Mutating an antibody Fv against CutA

The target was the divalent-cation tolerance protein CutA from a Nitrososphaerota archaeon.

Target sequence: MGPIPDLLTVSLWLVLTTIRRAKAAPLAKAAVKRRLAACGSISQVRSIYSWKRTLRDEAEALIIFKTTKEKVPQLRTFLEKEHPYETPEIIEVEVARVNAQYLSWVVESVAA

Starting Fv, numbered sequentially along each chain: VH: EVQLVESGGGLVQPGGSLRLSCAASGFTASEHFMHWVRQAPGKGLEWVGAILGNMKMTNYADSVKGRFTISADTSKNTAYLQMNSLRAEDTAVYYCARFEIGPREPKKDYWGQGTLVTVSS VL: DIQMTQSPSSLSASVGDRVTITCRASQVIDNALAWYQQKPGKAPKLLIYAASKLQSGVPSRFSGSGSGTDFTLTISSLQPEDFATYYCQQFNIFPLTFGQGTKVEIK

Folding the sequences together gives this model.
């Protein structure tokens, strides 16, 4: 047995956040540059929600970060610090299944 | 430009120890899985183990668990295979390899030339 | 661990022949399978990755097929430089494992 945990426990995680469209790319680039995620995919979304008894309808961006379980805490802390919203959405999702080649790339991308 | 060069092979008695080195150039070894693969004379390929140096992650084949240890020295851009309690069946050419996988690029392999380990009384 | 069973263990063929080598995984590995060519005294050379994708510089007479547990390497018209030993390898899960090899010899 090696002194380091079996690589079989490595898993892909997604971390989702929404943000003003103009701020999405800078935030995603910063996370990837810091090796907190292998990728930050940005999609345009329309967010409809109720706040202070007012129905809001806002154009936003959704960022889907792809990372490893081990990096999620650091990515969460980064988003808590660097995200421009007062109460940012930070949703962490464990991926049930991913193709092995993609997972291997993600693992290597955040190994810095 | 990527190169892997193994060294440290030789003749050793059963129960002995030997350390192999894999010197990497053209990339930062600790950022990638570095693999050891061996081939006994006249036999097929056998994966021995791997390390991802920056995350200190290792994995080993059952045939070598407890006897072999893979490590890395980032300052020398080198991976090591420490082989202890050597047996005759460990006699092989040992290759160091990097199996590159990118999401938008073809897979690419890099292999060293191999180094021969002979375990004989 | 995933066992890779390769067949045949050897075959004899003539230049121009169609050659088929099979590989079976003991568990589902989706398309995480590679094919390697090895000549005596040389390191293995990657031919096919992701079960069916041809590595750069590999002639189009080589093709791979299959998914899940059953995989095939085909050489459509065997050439003199194709006499070698061929290995399949799964890279779906550690430990990585190779098939036993198939030696292709000239008749």
């Amino acid at each position: 047995m090696g002194p380091i945990p079996d690589l079989l426990t490595v898993s892909l995680w997604l971390v989702l956040t929404t943000i003003r469209r103009a701020k999405a790319a800078p935030l995603a680039k910063a996370a990837v540059k810091r090796r907190l995620a292998a990728c930050g995919s940005i999609s345009q979304v329309r967010s409809i929600y109720s706040w202070k008894r007012t129905l809001r309808d806002e154009a936003e961006a959704l960022i889907i970060f792809k990372t490893t379980k081990e990096k999620v805490p650091q990515l969460r802390t980064f988003l808590e610090k660097e995200h421009p919203y007062e109460t940012p959405e930070i949703i962490e999702v464990e991926v049930a299944r991913v193709n092995a080649q993609y997972l291997s790339w993600v693992v290597e991308s955040v190994a810095a | 430009e990527v190169q892997l060069v193994e060294s440290g092979g030789g003749l050793v008695q059963p129960g002995g120890s030997l350390r192999l080195s894999c010197a990497a150039s053209g990339f930062t070894a600790s950022e990638h899985f570095m693999h050891w693969v061996r081939q006994a004379p006249g036999k097929g390929l056998e994966w021995v183990g791997a390390i991802l140096g920056n995350m200190k992650m290792t994995n080993y084949a059952d045939s070598v668990k407890g006897r072999f240890t893979i490590s890395a020295d980032t300052s020398k851009n080198t991976a090591y295979l420490q082989m202890n309690s050597l047996r005759a069946e460990d006699t092989a050419v040992y290759y160091c390899a990097r199996f590159e996988i990118g999401p938008r690029e073809p897979k690419k392999d890099y292999w060293g030339q191999g180094t021969l380990v002979t375990v004989s009384s | 661990d995933i066992q890779m069973t390769q067949s045949p263990s050897s075959l004899s063929a003539s230049v121009g022949d169609r050659v088929t080598i099979t590989c079976r995984a003991s568990q589902v590995i989706d398309n995480a399978l590679a094919w390697y060519q090895q000549k005596p005294g040389k390191a293995p050379k990657l031919l096919i990755y992701a079960a069916s994708k041809l590595q750069s510089g590999v002639p189009s007479r080589f093709s791979g097929s299959g998914s899940g547990t059953d995989f095939t390497l085909t050489i459509s018209s065997l050439q003199p430089e194709d006499f070698a030993t061929y290995y399949c390898q799964q890279f779906n899960i550690f430990p990585l494992t190779f098939g036993q090899g198939t030696k292709v010899e000239i008749k």

All structures and binding outcomes here were predicted by computer, and none was measured.

The first step was heavy H32K in CDR-H1, where the histidine only grazed target E108. Predicted binding improved after this mutation, and the variant became the current lead. The lysine also made only marginal contact with E108, so the contacts did not explain the gain, though a positive charge near that glutamate may have helped.

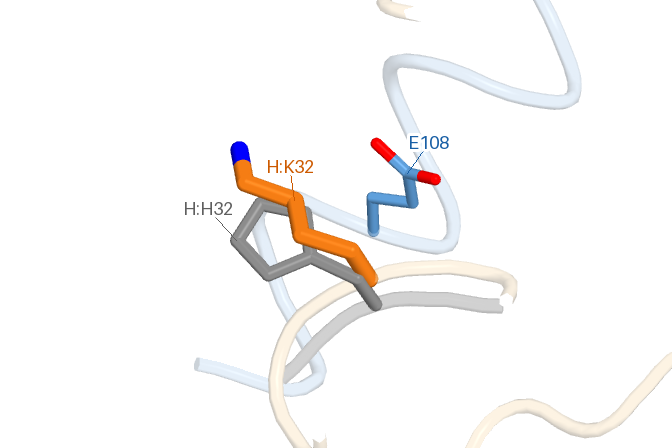
Heavy H32K beside target E108, with the old side chain in gray, the new one in orange and the target in blue. These views use one predicted model apiece and draw its polar contacts as dashes; only those that persist from model to model count as bonds in the text.

Next came heavy I101F in CDR-H3, where the isoleucine rested against target Q101. Modelled binding came out stronger than for the current lead, and the mutation was kept. The phenylalanine still lay against Q101, while heavy K32 settled onto target E108 and heavy P103 lost contact with target Y102. The broader aromatic side chain probably covered this part of the target helix better.

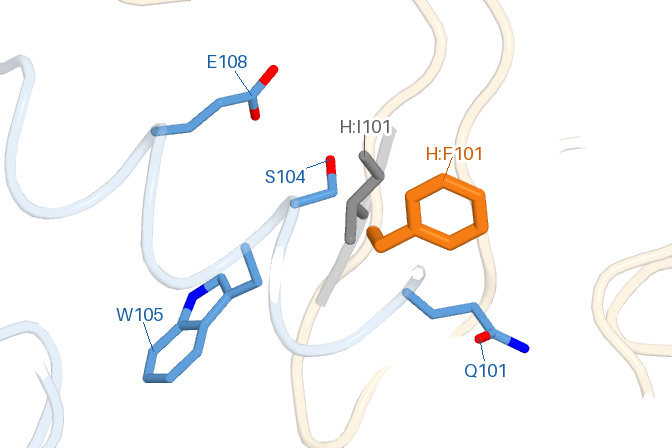
Heavy I101F with target Q101, S104, W105 and E108.

Step three paired heavy T58S in CDR-H2 with heavy G102F in CDR-H3. The threonine sat against target I4, and the glycine just brushed target W105. The model expected binding to hold, and the current lead stayed. The serine only skimmed target I4, P5 and L7, and heavy P103 regained target Y102. The new phenylalanine engaged W105 no more than glycine had, suggesting that its bulk added little useful surface.

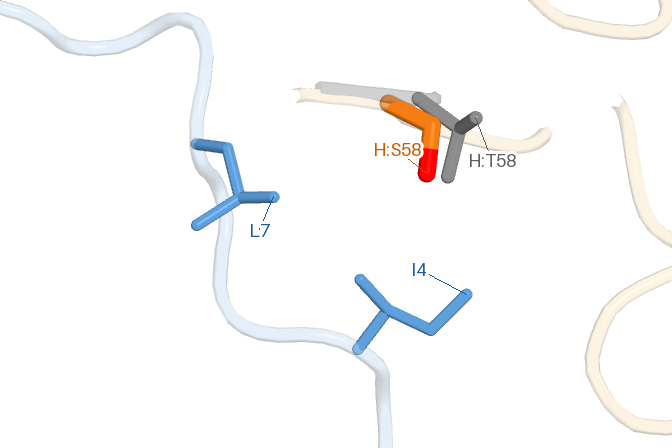
Heavy T58S with target I4 and L7.

Step four combined heavy F101I with light N92S in CDR-L3. The phenylalanine had rested on target Q101, and the asparagine had scarcely reached target A100. With this pair, predicted binding weakened, and neither mutation was kept. The isoleucine contacted target Q101 and W105, and the serine stayed at the fringe of A100. Heavy L52 and M57 picked up target V107 and heavy P103 met target Y102, but light N31 lost a hydrogen bond to Q101. Given step two, removal of the aromatic ring was the likely cost, though the serine may have contributed.

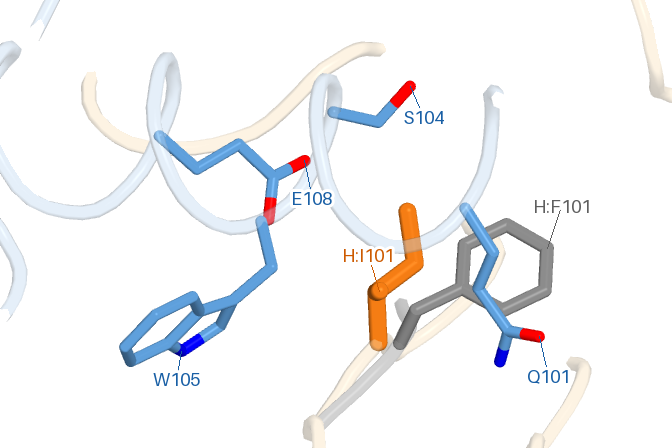
Heavy F101I with target Q101, S104, W105 and E108.

Heavy T58H and light F94E followed, replacing side chains that lay against target I4 and L7, respectively. Given these mutations, the model expected diminished binding, and they were set aside. The histidine kept the I4 contact. The glutamate touched target L7 and L8 but sat close to target D6. Repulsion between the two acids was a plausible cause, although neither mutation was tested alone.

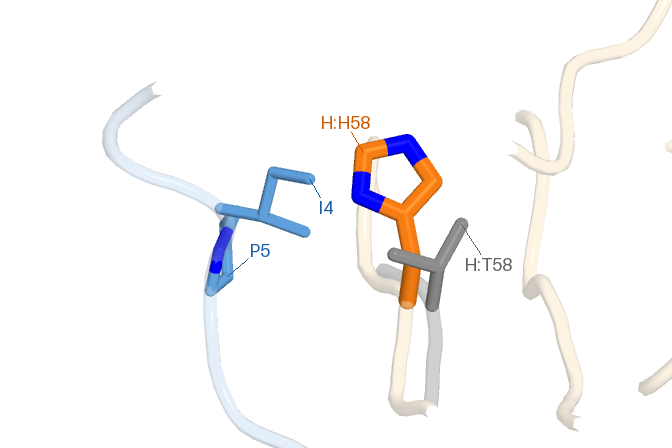
Heavy T58H with target I4 and P5.

Step six joined heavy E100R in CDR-H3 to light N92S. The glutamate had no consistent contact with the target, and the asparagine grazed target A100. Predicted binding deteriorated sharply, so the current lead stood. The arginine found no stable partner and the serine remained marginal, but the Fv shifted on the target, and heavy R104 replaced heavy P103 against target W105. The charge reversal may have disturbed the loop's conformation, though its effect was not separated from the serine's.

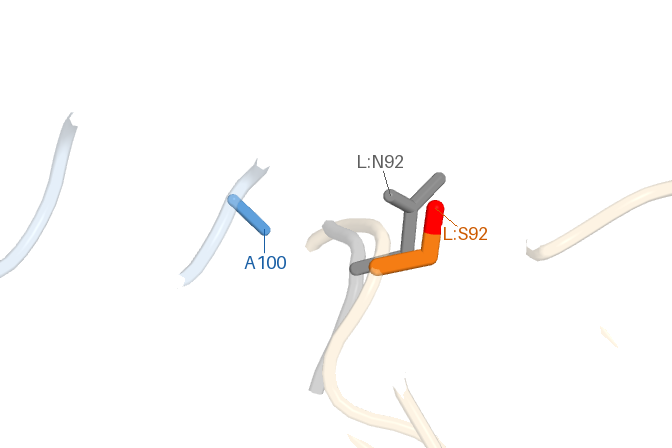
Light N92S with target A100.

Heavy F33Y in CDR-H1 was then tried with light N92D. The phenylalanine contacted target L7, V107 and E108 and made a backbone hydrogen bond to E108; the asparagine lay at the edge of target A100. Computed binding came out weaker than for the current lead, and the pair was dropped. The tyrosine kept V107, E108 and the hydrogen bond but lost L7. The aspartate gained nothing, and light N31 lost its bond to target Q101. A hydroxyl may have been ill suited to this largely nonpolar patch, but either mutation could have been responsible.

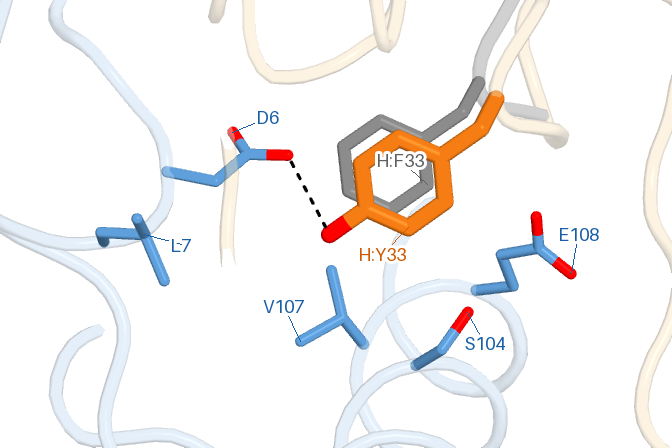
Heavy F33Y with target D6, L7, S104, V107 and E108.

Step eight introduced heavy T58L and light N92E, where the threonine leaned on target I4 and the asparagine brushed target A100. Predicted binding held steady, and the current lead was unchanged. The leucine gave up I4 and only skimmed target P5, the glutamate formed a salt bridge with target R97, and heavy M57 reached target V107. Gains and losses may have cancelled, or the salt bridge may have been worth little, as is common near solvent.

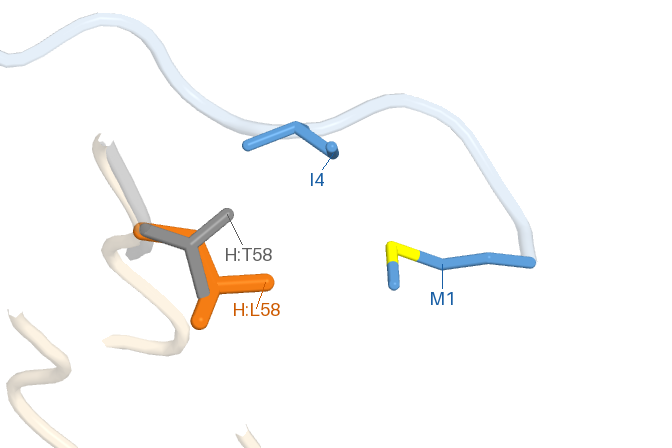
Heavy T58L with target M1 and I4.

Step nine made two CDR-L3 mutations, light I93V and P95L. The isoleucine lay against target L8, and the proline had no lasting target contact. The model expected binding to rise, and both were carried forward. The valine now sat against target A100 and L103, and light F91 also gained A100, while the leucine stayed off the target. Removing the proline and trimming the isoleucine may together have let the loop settle against the target helix.

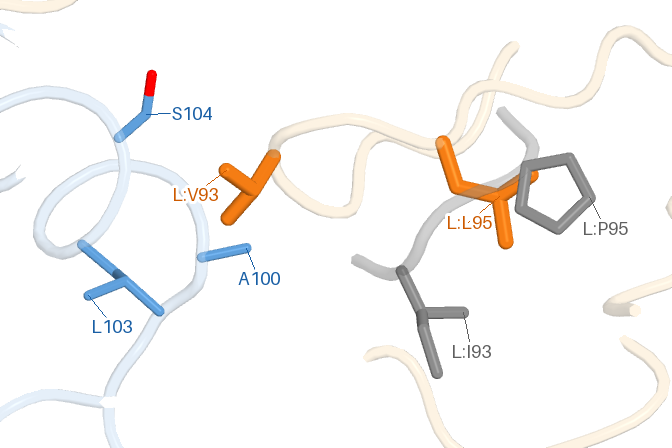
Light I93V and P95L with target A100, L103 and S104, the old binder overlaid on the new pose.

Heavy F33Y was next made on its own. In the current lead, the phenylalanine touched target S104, V107 and E108, with its backbone hydrogen bond to E108. Given the tyrosine, the model expected diminished binding, and phenylalanine was retained. The S104 contact disappeared while the others remained. This step isolated the added hydroxyl, which probably crowded the site or was costly to remove from water.

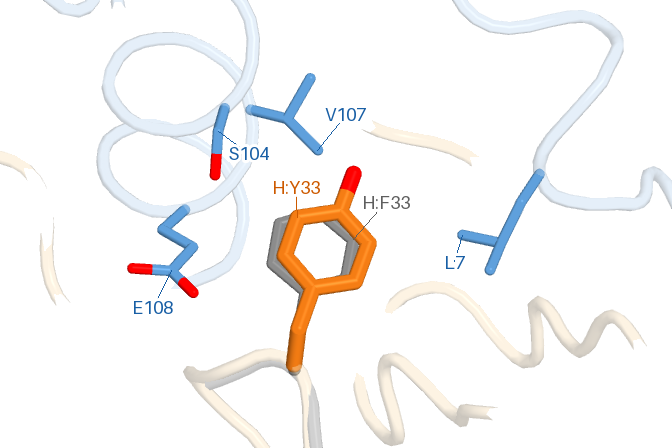
Heavy F33Y with target L7, S104, V107 and E108.

Step eleven combined heavy F33W with heavy N54Y in CDR-H2. The phenylalanine lay against target S104, V107 and E108, and the asparagine touched target A111 and hydrogen bonded to its backbone. Predicted binding deteriorated greatly, and both were discarded. The tryptophan kept its E108 interactions but traded S104 and V107 for target L7. The tyrosine moved to target A112 without the hydrogen bond, and heavy E31 lost its contact with A112. Both larger side chains may have fitted poorly around the end of the helix, in unknown proportion.

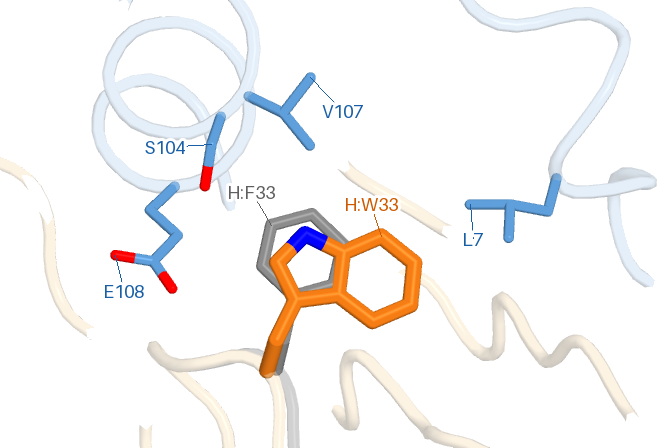
Heavy F33W with target L7, S104, V107 and E108.

Heavy K107R in CDR-H3 was then paired with light F94G. The lysine had no persistent target contact, and the phenylalanine rested on target L7. Modelled binding came out stronger than for the current lead, and both mutations were adopted. The arginine also stayed clear of the target, the glycine hardly reached L7, and light V93 lost target A100. These contacts did not explain the gain. Glycine may have relaxed CDR-L3, or arginine may have supported CDR-H3 indirectly.

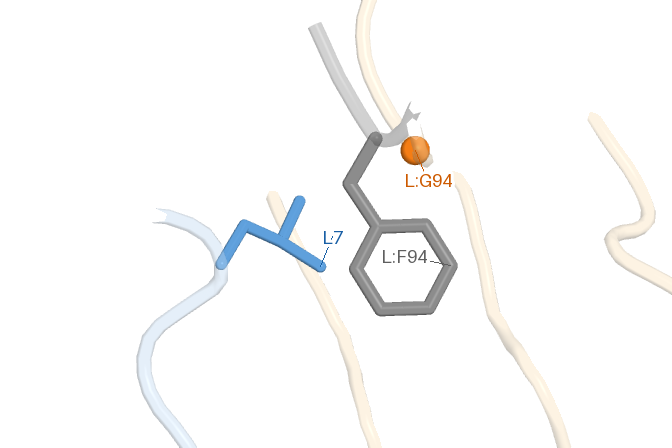
Light F94G with target L7.

Step thirteen brought heavy K32Q and F101R. The lysine lay against target E108, and the phenylalanine against target Q101 and S104. The model expected binding to fall steeply, and the current lead stayed. The glutamine only grazed E108, and the arginine kept Q101 but lost S104. The loss of both a positive charge near E108 and an aromatic face on the helix was a likely reason, consistent with the first two steps.

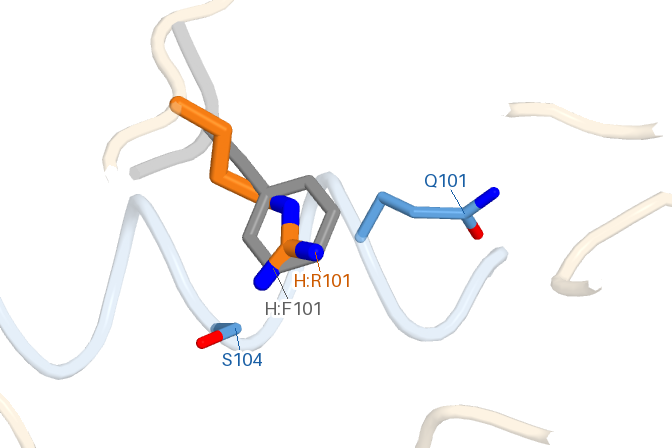
Heavy F101R with target Q101 and S104.

Heavy M57L changed a CDR-H2 methionine that touched target L7 and V10. Predicted binding held steady, and the mutation was not taken forward. The leucine kept L7 but no longer reached V10, suggesting that hydrophobic contact with L7 was enough here.

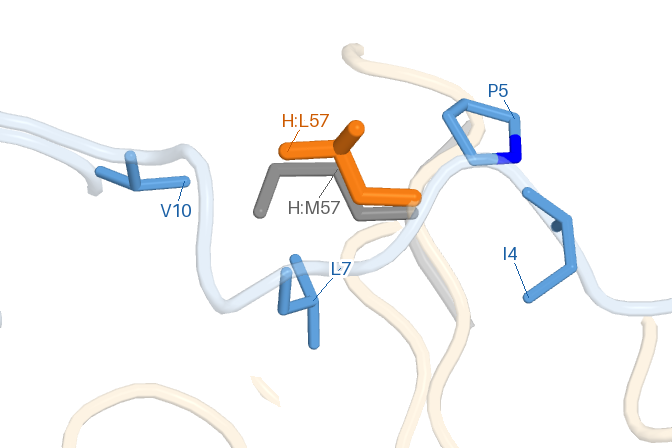
Heavy M57L with target I4, P5, L7 and V10.

Step fifteen paired heavy N54M with light A50L in CDR-L2. The asparagine touched target A111 and bonded to its backbone, while the alanine just brushed target Q101. Given this pair, the model expected diminished binding, and neither was kept. The methionine lay against target A111 and A112, the leucine met Q101, and heavy E31 gained a salt bridge with target R35. However, the hydrogen bond to A111 was gone, as was the one from light N31 to Q101. The new contacts apparently did not make up for those polar interactions.

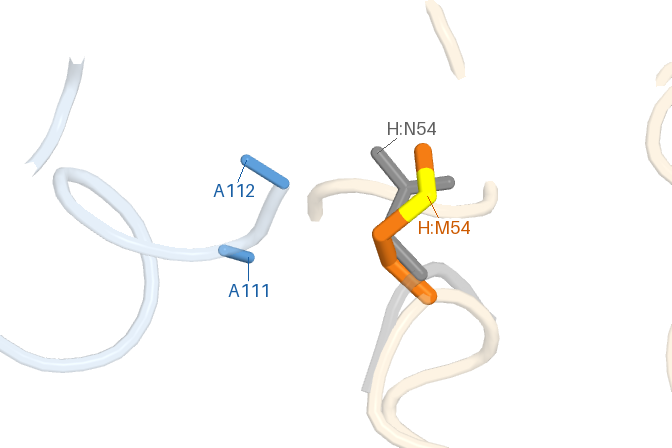
Heavy N54M with target A111 and A112.

The best design overall was the one from step twelve, carrying heavy H32K, I101F and K107R with light I93V, F94G and P95L. It was predicted to bind far better than the starting Fv, and its interface was modelled with confidence.

Final sequence: VH: EVQLVESGGGLVQPGGSLRLSCAASGFTASEKFMHWVRQAPGKGLEWVGAILGNMKMTNYADSVKGRFTISADTSKNTAYLQMNSLRAEDTAVYYCARFEFGPREPRKDYWGQGTLVTVSS VL: DIQMTQSPSSLSASVGDRVTITCRASQVIDNALAWYQQKPGKAPKLLIYAASKLQSGVPSRFSGSGSGTDFTLTISSLQPEDFATYYCQQFNVGLLTFGQGTKVEIK

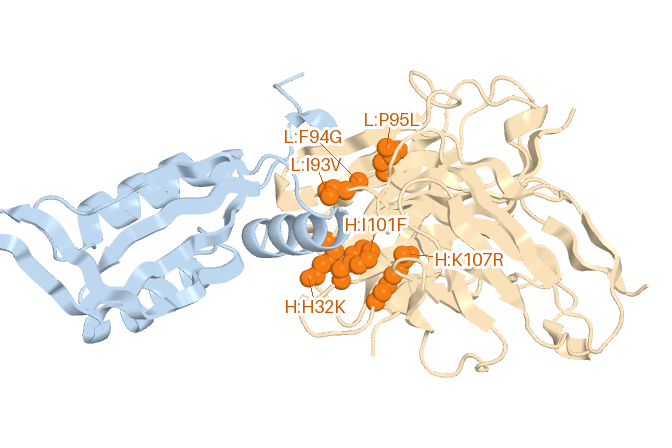
The final complex, with the target in pale blue, the binder in pale orange and the side chains that differ from the start as orange spheres.

Taken together, the predictions favored a binder that covered the target's helical stretch from A100 to A111, along with nearby L7. Single mutations gave the clearest evidence: lysine over histidine at heavy 32 beside target E108, phenylalanine over tyrosine at heavy 33 against target V107 and E108, and phenylalanine over isoleucine at heavy 101 against target Q101 and S104. Either methionine or leucine served at heavy 57 on target L7. In the best design, heavy L52 and M55 also covered target A111, and heavy P103 met target W105.

On the light chain, the model favored F91 and V93 against the helix, followed by glycine and leucine at 94 and 95, although the mutations there were only tested in pairs. The favored polar contacts were heavy N54 to the target A111 backbone, light N31 to target Q101 and light D30 to target R97. Every step that lost either of those hydrogen bonds was predicted to bind less well.

With less certainty, because each came with a second mutation, the predictions argued against tryptophan at heavy 33, bulky replacements at heavy 54, arginine at heavy 100 or 101, and an acid at light 94 near target D6. Added bulk or a new salt bridge did not reliably improve predicted binding; a close nonpolar fit on the helix with its hydrogen bonds intact was the better guide.